The target is a zinc ribbon domain-containing protein with this sequence: MSVQGRTYRYVGPVDLKAGVRPDNGGCRIGTAADFGSWVAERSAAELVEPFTFVVGTDGVLRLAPRRSEHVACAGGETVLSAGEISFTREAGRWAVSDVSNLSTGYCPDAISWSAVARALDDIELGRPPGFTHEVVFRRCPGCKEHNIVREDDFVCVFCGSDLPEAWNVDPAA

The starting binder is an 82-residue minibinder: SKELTEEEQYQKEMNELRAKEVERLLGKAKKLVEKIEKEGKSKKLLKRLKDEFETKIDFYKKLKENNPEVYEKIKSFFKKYQ

The two are predicted to dock like this:
Amino acid sequence: MSVQGRTYRYVGPVDLKAGVRPDNGGCRIGTAADFGSWVAERSAAELVEPFTFVVGTDGVLRLAPRRSEHVACAGGETVLSAGEISFTREAGRWAVSDVSNLSTGYCPDAISWSAVARALDDIELGRPPGFTHEVVFRRCPGCKEHNIVREDDFVCVFCGSDLPEAWNVDPAA
Amino acid sequence: SKELTEEEQYQKEMNELRAKEVERLLGKAKKLVEKIEKEGKSKKLLKRLKDEFETKIDFYKKLKENNPEVYEKIKSFFKKYQ
């Protein structure tokens, strides 16, 4: 029996997860109408900055202000992806201009794009073919710290151990 | 009035918890930098370490305003090794 898609548990500081208030989760955007209502309530200043997003295990996009923790946006729950997202308007239509998997709390792999793409298609937003800024996360086997790998430099910045070439942030539960 | 709303208090608490985590990571980074300097190893890793902490600062661009002690510790640490 195959499991469809990887889920990502919260892997950030436990105190941050413990502090999450479920009623302060991100705004659920499940339809084009949901997005239209949500974007109409945003100021121009908000819309020039990235928003925090997660895709819940229900496949639905949730949006929160840029300064929000991803775990707060997710209501403390497991996600299918997490990152930052920006929108632009061309010819009266909204579309995604930039989207990343940058979430140090969830460390989602680049393959999580499939969940993001589906969530965006369900709300009828134009979107790029993949993350416009792709982040590579690795857990150090020596010190257990999570690293962002840059310039293909697979060395832990906290202890100097080698990092694996495959995504390994959450060992199998 | 400058009493914090419930939402503002929540955000302040979350920001403080994030700042503690950044400070913990800075402590680990200091140990590695000291090892690199004693062993004469490549400055490539130091540059990557700077980029990692600059990402955390940029990610929380209000760190200077919200957690100035942590911001200054990071800034001072990297100024020492420029």
């Amino acid at each position: 029996m195959s499991v469809q898609g990887r889920t990502y548990r919260y892997v950030g500081p436990v105190d941050l997860k413990a502090g999450v208030r479920p009623d302060n989760g991100g705004c659920r955007i499940g339809t084009a109408a949901d997005f239209g209502s949500w974007v109409a309530e945003r100021s121009a200043a908000e819309l020039v900055e990235p928003f925090t997003f997660v895709v819940g295990t229900d496949g639905v996009l949730r949006l929160a202000p840029r300064r929000s923790e991803h775990v707060a946006c997710a209501g403390g729950e497991t996600v299918l992806s997490a990152g930052e997202i920006s929108f632009t308007r061309e010819a009266g239509r909204w579309a995604v201009s930039d989207v990343s998997n940058l979430s140090t709390g969830y460390c989602p792999d680049a393959i999580s794009w499939s969940a993001v793409a589906r969530a965006l298609d369900d709300i009828e937003l134009g979107r790029p073919p993949g993350f416009t800024h792709e982040v590579v996360f690795r857990r150090c086997p020596g010190c257990k710290e999570h690293n962002i790998v840059r310039e293909d430099d697979f060395v832990c910045v906290f202890c100097g151990s080698d990092l694996p070439e495959a995504w390994n942030v959450d060992p199998a539960a | 009035s400058k009493e914090l709303t419930e939402e503002e208090q929540y955000q302040k608490e979350m920001n403080e918890l994030r700042a503690k985590e950044v400070e913990r990571l800075l402590g680990k980074a200091k140990k590695l930098v000291e090892k690199i300097e004693k062993e004469g190893k490549s400055k490539k890793l130091l540059k990557r370490l700077k980029d990692e902490f600059e990402t955390k600062i940029d990610f929380y661009k209000k760190l200077k305003e919200n957690n100035p002690e942590v911001y200054e510790k990071i800034k001072s640490f990297f100024k020492k090794y420029q």

The binder's first helix runs from the target's P13, D15, L16 and R21 to its E145 and F158. The second helix lies against the target's R150, D153 and V157, and the loop after it comes near the target's R66 and L102. All the structures and binding outcomes here come from computation, and nothing has been measured. Each variant makes one or more swaps in the baseline, meaning the best design so far.

The first variant is I74V, which trims a residue in the binder's fourth helix that has no lasting contact with the target. Against the baseline, it likely ties on predicted binding. The valine doesn't reach the target either, so the missing methyl group probably matters little, and the isoleucine stays.

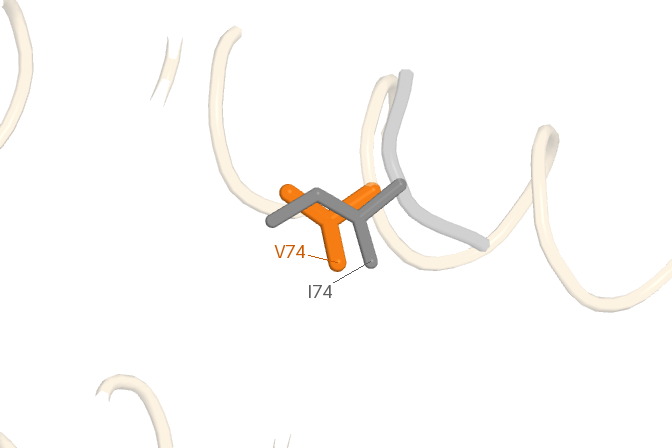
The binder's I74V swap, with the old side chain in gray and the new one in orange; target residues, blue in these close-ups, are too distant to appear here. In every panel, a dashed line is a polar contact in that particular model; the description keeps to bonds found in a majority of the models.

Next come K28R, K47R, L49W and K62Y together. The binder's K28 forms a salt bridge with the target's E145 and rests on F158, L49 sits against the target's V157, and K47 and K62 only graze the surface. In the model, the set appears inconsequential for binding. R28 keeps the salt bridge and W49 extends to F158, but binder positions 28 and 53 lose touch with that same ring. Gains and losses may simply cancel, and none of the swaps is kept.

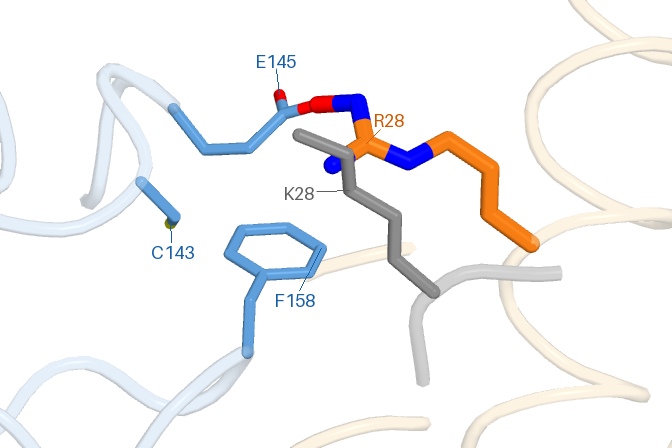
The binder's K28R swap beside the target's C143, E145 and F158.

L32H changes a first-helix leucine that lies against the target's V157, F158 and C159. This swap is predicted to improve binding, and by a large margin. The histidine keeps those contacts and adds a hydrogen bond to the backbone of V157. That is a plausible source of the gain, since a histidine ring can cover a nonpolar surface while pairing with a backbone group that leucine cannot satisfy. L32H joins the baseline.

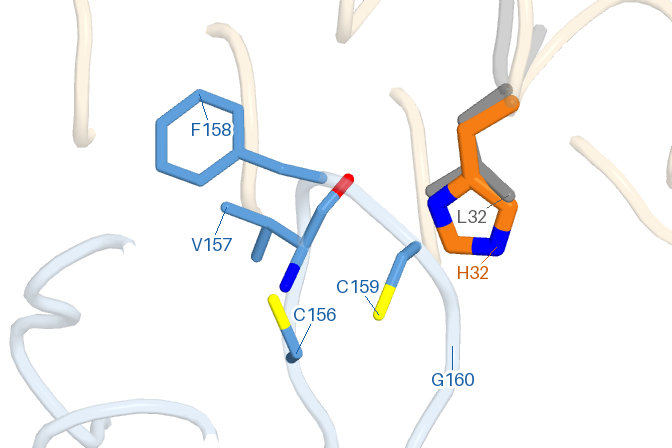
The binder's L32H swap against the target's loop from C156 to G160.

The next variant combines Y10S, M14I, L17H and H32D. The binder's Y10 touches the target's G19 and R21, M14 and L17 share its L16, and H32 holds the backbone of V157. The binder bearing these swaps is predicted to engage the target far less tightly than the baseline does. It has no reliable docked position, so there are no new contacts to read. Altering the packing at both ends of the first helix may be too much, though no single swap can be blamed.

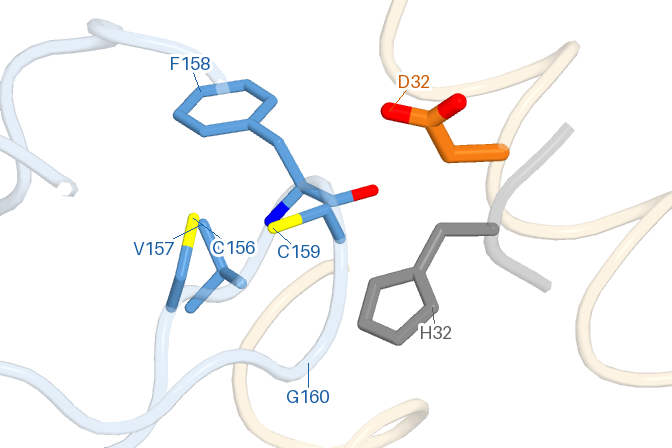
The binder's H32D swap, shown with the target's C156 to G160.

E7D shortens a glutamate early in the first helix that only brushes the target's R21 and N24. In silico, this variant's affinity is on par with the baseline. The aspartate makes no lasting contact, which suggests there was little to lose here. E7 stays.

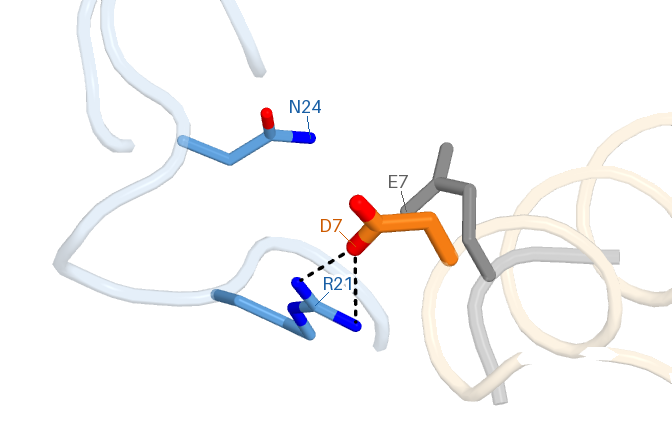
The binder's E7D swap near the target's R21 and N24.

R24H, K44H, R48I and K61Y replace four positively charged side chains. The binder's R24 pairs with the target's E145, K44 and R48 both pair with its D153, and K61 leans on its R67. R48 also hydrogen-bonds to the backbone of D153 and V155. Against the baseline, the variant is expected to lose heavily on binding. The salt bridges from these residues vanish, along with R48's backbone bonds, and the binder shifts on the target. The acidic E145 and D153 seem to need long, positive partners, which histidine and isoleucine can't reliably supply.

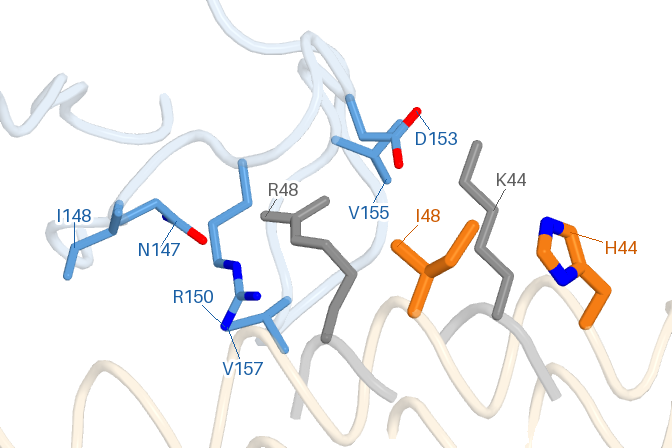
The binder's R48I and K44H swaps, with target residues including R150, D153, V155 and V157.

Another set is Y10L, L17N, R24I and L45M. In the baseline, Y10 rests on the target's G19 and R21, L17 on D15 and L16, R24 pairs with E145, and L45 touches V157. The combination appears strongly detrimental to predicted binding. M45 still reaches V157, but L10 and I24 lose the target and N17 hardly meets D15. The likely trouble is a loosened first helix, which gives up packing and a charge pair at once.

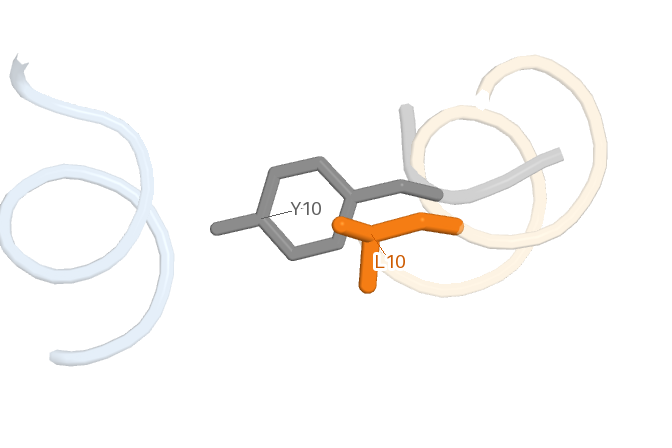
The binder's Y10L swap, with the old binder overlaid on the new pose and no target residue near enough to show.

M14Y, R18Y, R24L and F59Y come next. The binder's M14 and R18 both touch the target's L16, R18 and R24 form salt bridges with its E69 and E145, and F59 skims the region around its R67. These swaps are predicted to impair binding severely. The model finds no convincing placement for the binder. Two lost charge pairs and bulky rings crowded near L16 could each contribute, but without a trustworthy structure that remains a guess.

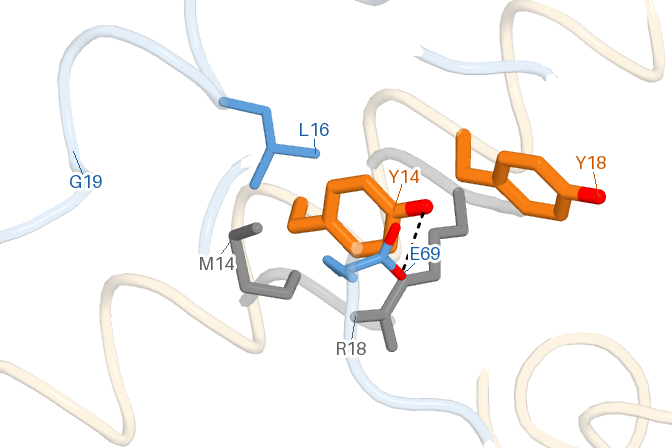
The binder's M14Y and R18Y swaps near the target's L16, G19 and E69.

E7D returns, now paired with L25F. E7 sits at the fringe of the site, while L25 nestles against the target's E145 and F158. The binder bearing this pair is expected to engage the target less tightly than the baseline does. F25 touches the same residues, but the binder's F53 loses its contact with F158. Since E7D alone was neutral, L25F is the likelier cause, perhaps because another ring crowds the space around F158. The baseline stands.

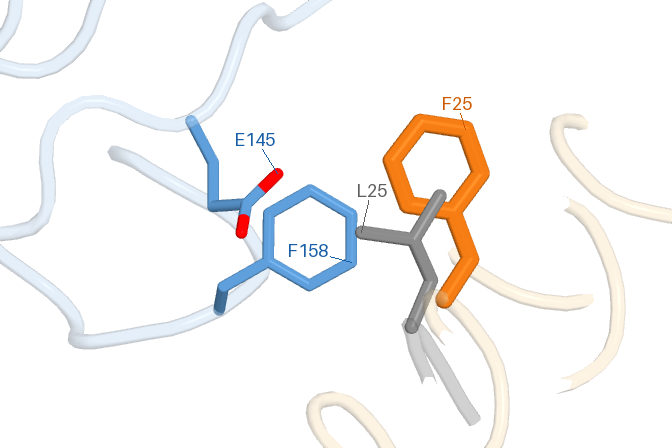
The binder's L25F swap beside the target's E145 and F158.

The following variant carries F59I, K62E, S76E and F77L. F59 makes only glancing contacts, mostly along the target's R67 to H70, and the other three have no stable contact. In silico, its affinity improves over the baseline. I59 settles against the target's L102 and T104, and E62 forms a salt bridge with its R67, while E76 and L77 stay off the interface. Better nonpolar packing and an acid facing an arginine are both reasonable explanations, though their effects can't be separated. All four swaps carry forward.

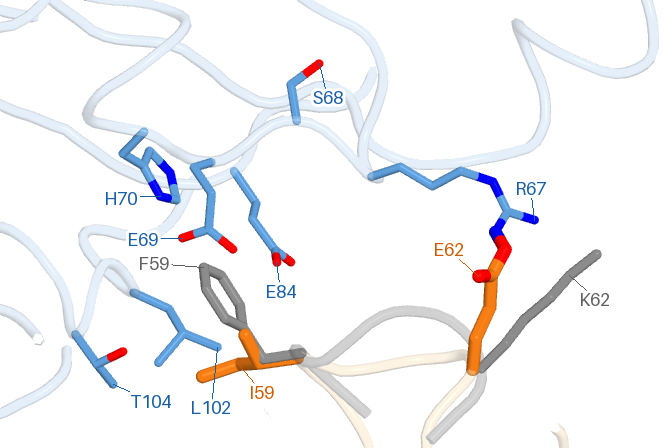
The binder's F59I and K62E swaps, with target residues including R67, E69, L102 and T104.

E54D shortens a second-helix residue that makes no regular contact with the target. Against the baseline, it likely ties on computed binding. The aspartate keeps the charge and also stays clear of the target, so a tie is unsurprising. The swap is not adopted.

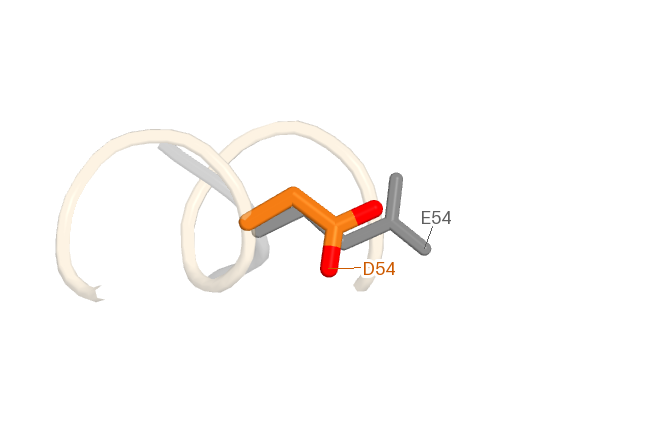
The binder's E54D swap, with no target residue close enough to draw.

E7S, R24K, L49A and E62R are tried together. In this baseline, E7, R24 and E62 form salt bridges with the target's R21, E145 and R67, respectively, and L49 covers its V157. The set appears highly detrimental to binding in the model. The binder shifts, S7 and K24 lose their predecessors' pairings, and A49 scarcely reaches V157. R62 finds the target's E69 and the backbone of R67, but that apparently can't make up for the weaker hold around E145 and V157.

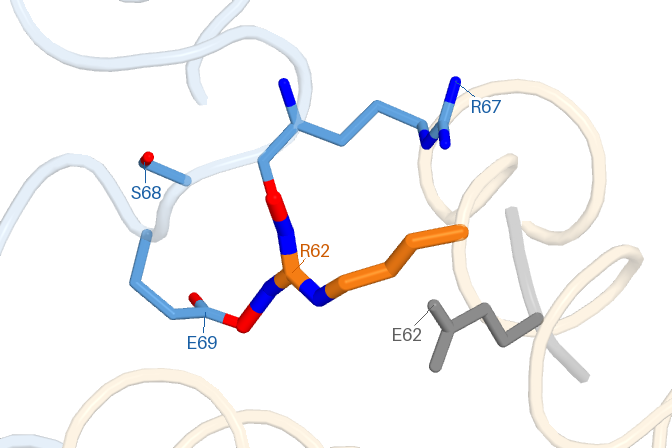
The binder's E62R swap beside the target's R67, S68 and E69.

E52R and D58Q replace two acids. The binder's E52 lies loosely among the target's H146 to I148, R150, V157 and F158, and D58 forms a salt bridge with its R66. The pair is expected to impair binding a great deal. R52 reaches V157 and the backbone of H146, while Q58 loses contact. Placing a positive charge near R150 and removing the partner of R66 may both be costly, as these target arginines should prefer acidic neighbors.

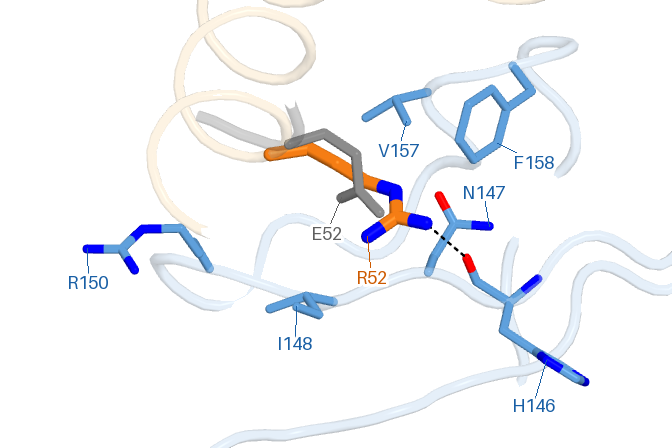
The binder's E52R swap among the target's H146, N147, I148, R150, V157 and F158.

Then come M14Q, R24K, L25D and L45M. The binder's M14, L25 and L45 make nonpolar contacts with the target's L16, F158 and V157, respectively, and R24 pairs with E145. The binder bearing these swaps is modelled as engaging the target much less tightly than the baseline does. Q14 bonds to the backbone of G19, K24 turns to D15, M45 moves to G160, and D25 touches nothing consistently. An aspartate is probably a poor fit between an aromatic ring and the acidic E145. Once again, lysine at 24 also fails to keep arginine's pairing.

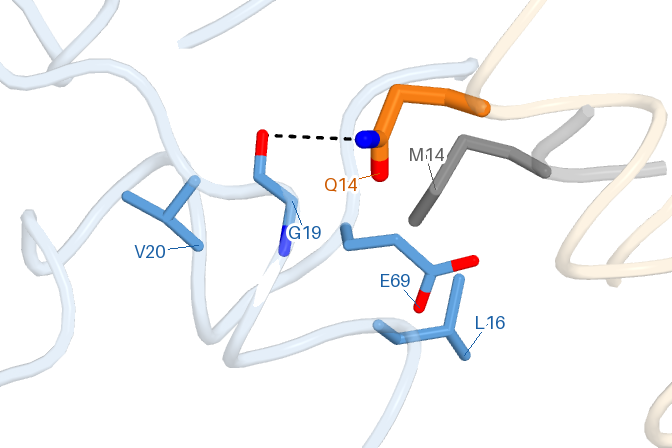
The binder's M14Q swap near the target's L16, G19, V20 and E69.

V33L and I57F enlarge nonpolar residues in the first and second helices, neither of which has a sustained contact with the target. In silico, this variant's affinity improves over the baseline. The new side chains don't touch the target either, although the binder's T55 gains contact with the target's L102 and D58 pairs with its R67. The swaps may adjust how the binder's helices fit together, but the contacts don't establish a cause. Both are kept.

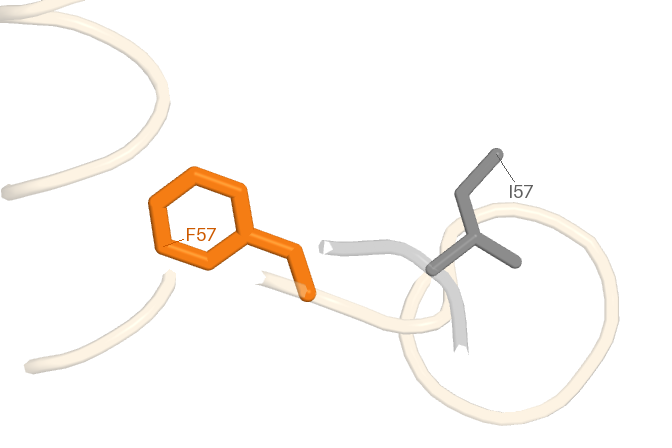
The binder's I57F swap, with no target residue within drawing range.

The next variant has R18K, H32N, L45E and T55E. R18 pairs with the target's E69, H32 and L45 both lie on its V157, and T55 touches its L102 and I148 while hydrogen-bonding to R150. Against the baseline, the variant likely loses on predicted binding by a wide margin. K18 keeps the salt bridge and E55 forms one with R150. N32 retains the backbone hydrogen bond, yet neither it nor E45 covers V157, and position 55 loses its packing. Polar contacts alone seem unable to replace that nonpolar fit.

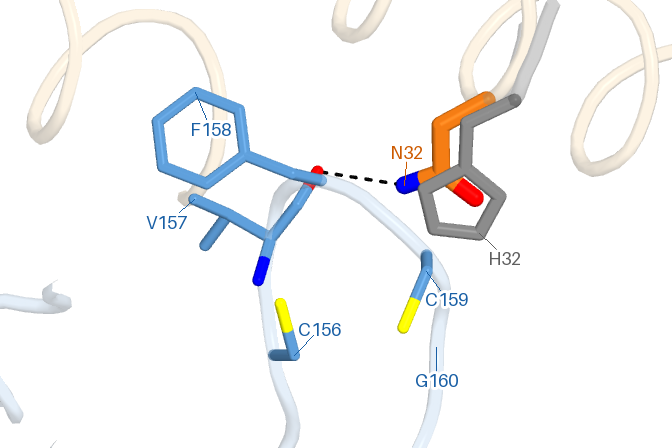
The binder's H32N swap against the target's C156 to G160.

K50Q, E69K, I74V and K75M all change binder residues that have no persistent target contact, one in the second helix and three in the fourth. The set appears beneficial to predicted binding. The new residues also stay off the target. Elsewhere, R18 gains a hydrogen bond to the backbone of the target's R67 and K44 regains a salt bridge with its D153. I74V was neutral alone in the starting design, and the contacts leave the cause of this gain unclear. All four enter the baseline.

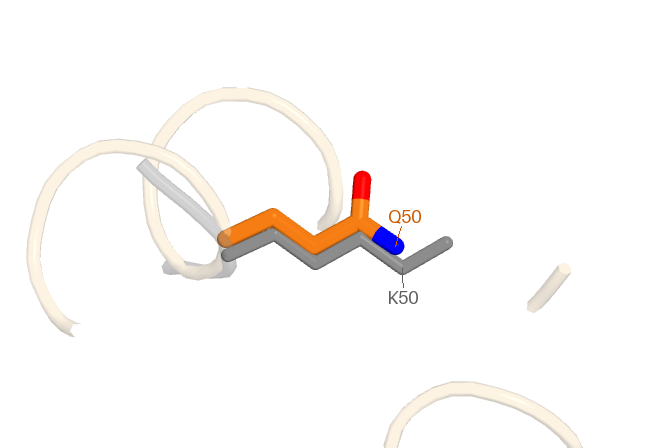
The binder's K50Q swap, with no target residue nearby to show.

N15E, R48K, E52R and K56L mostly concern the second helix. N15 is off the interface, while R48 grips the target's D153, V157 and the backbone of V155. E52 now pairs with the target's R150 and bonds to the backbone of I148, and K56 bonds to the backbone of H146. These swaps are predicted to impair binding sharply. E15 gains a salt bridge with R67 and K48 keeps the one with D153, but the backbone bonds from 48, 52 and 56 are all gone. Losing that network is a likely reason, and the result echoes the earlier E52R variant.

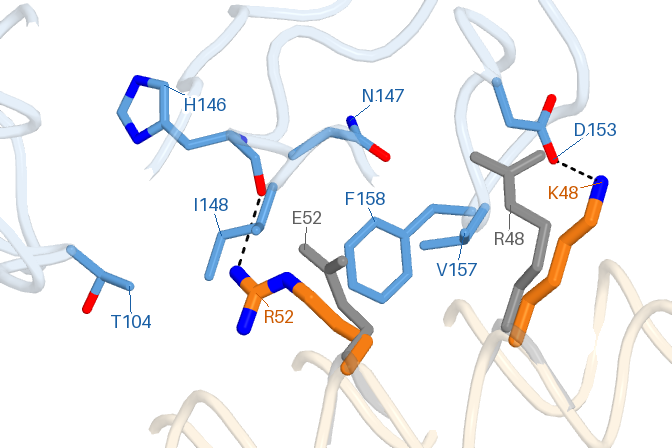
The binder's E52R and R48K swaps, with target residues including H146, I148, D153, V157 and F158.

The best design overall carries L32H, V33L, K50Q, I57F, F59I, K62E, E69K, I74V, K75M, S76E and F77L. It is predicted to bind far better than the starting design, and its interface is modelled with confidence.

Its sequence is: SKELTEEEQYQKEMNELRAKEVERLLGKAKKHLEKIEKEGKSKKLLKRLQDEFETKFDIYKELKENNPKVYEKVMELFKKYQ

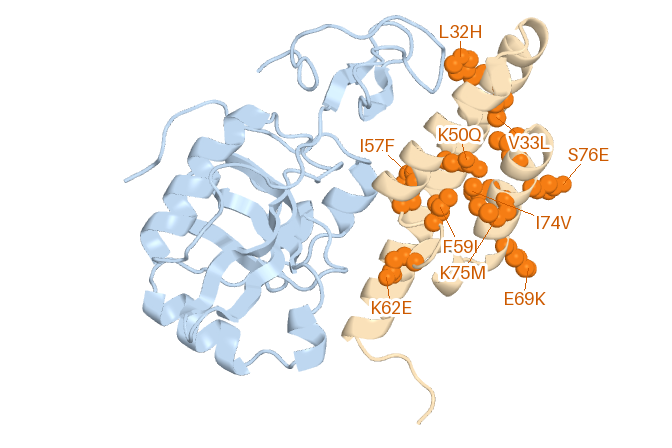
The final complex, with the target in pale blue, the binder in pale orange and the side chains that differ from the start as orange spheres.

So what does this target want? The predictions favor a binder that covers the target's V157 and F158 with nonpolar side chains, here L25, L45, L49 and F53. At the edge of that patch they favor histidine at binder position 32, which both packs and hydrogen-bonds to the backbone and is the only swap to show a gain by itself. Farther along the first helix, Y10 rests on the target's R21, and M14 and L17 cover its L16.

Around that packing, the predictions favor matched charges: the binder's R18 for the target's E69, R24 and K28 for E145, K44 and R48 for D153, E52 for R150, and D58 and E62 for R66 and R67. The binder's R48, E52 and K56 also hold the target's backbone, while T55 fits against its L102 and I148. Residues away from the interface are worth varying too, even when the reason for a gain is unclear.

The predictions disfavor acids at binder positions 25, 32 and 45, a bulky ring at 25, arginine at 52, and replacing R24 or R48, even with lysine. Those warnings come from variants with several swaps, so they are firmer about the overall pattern than about any one position.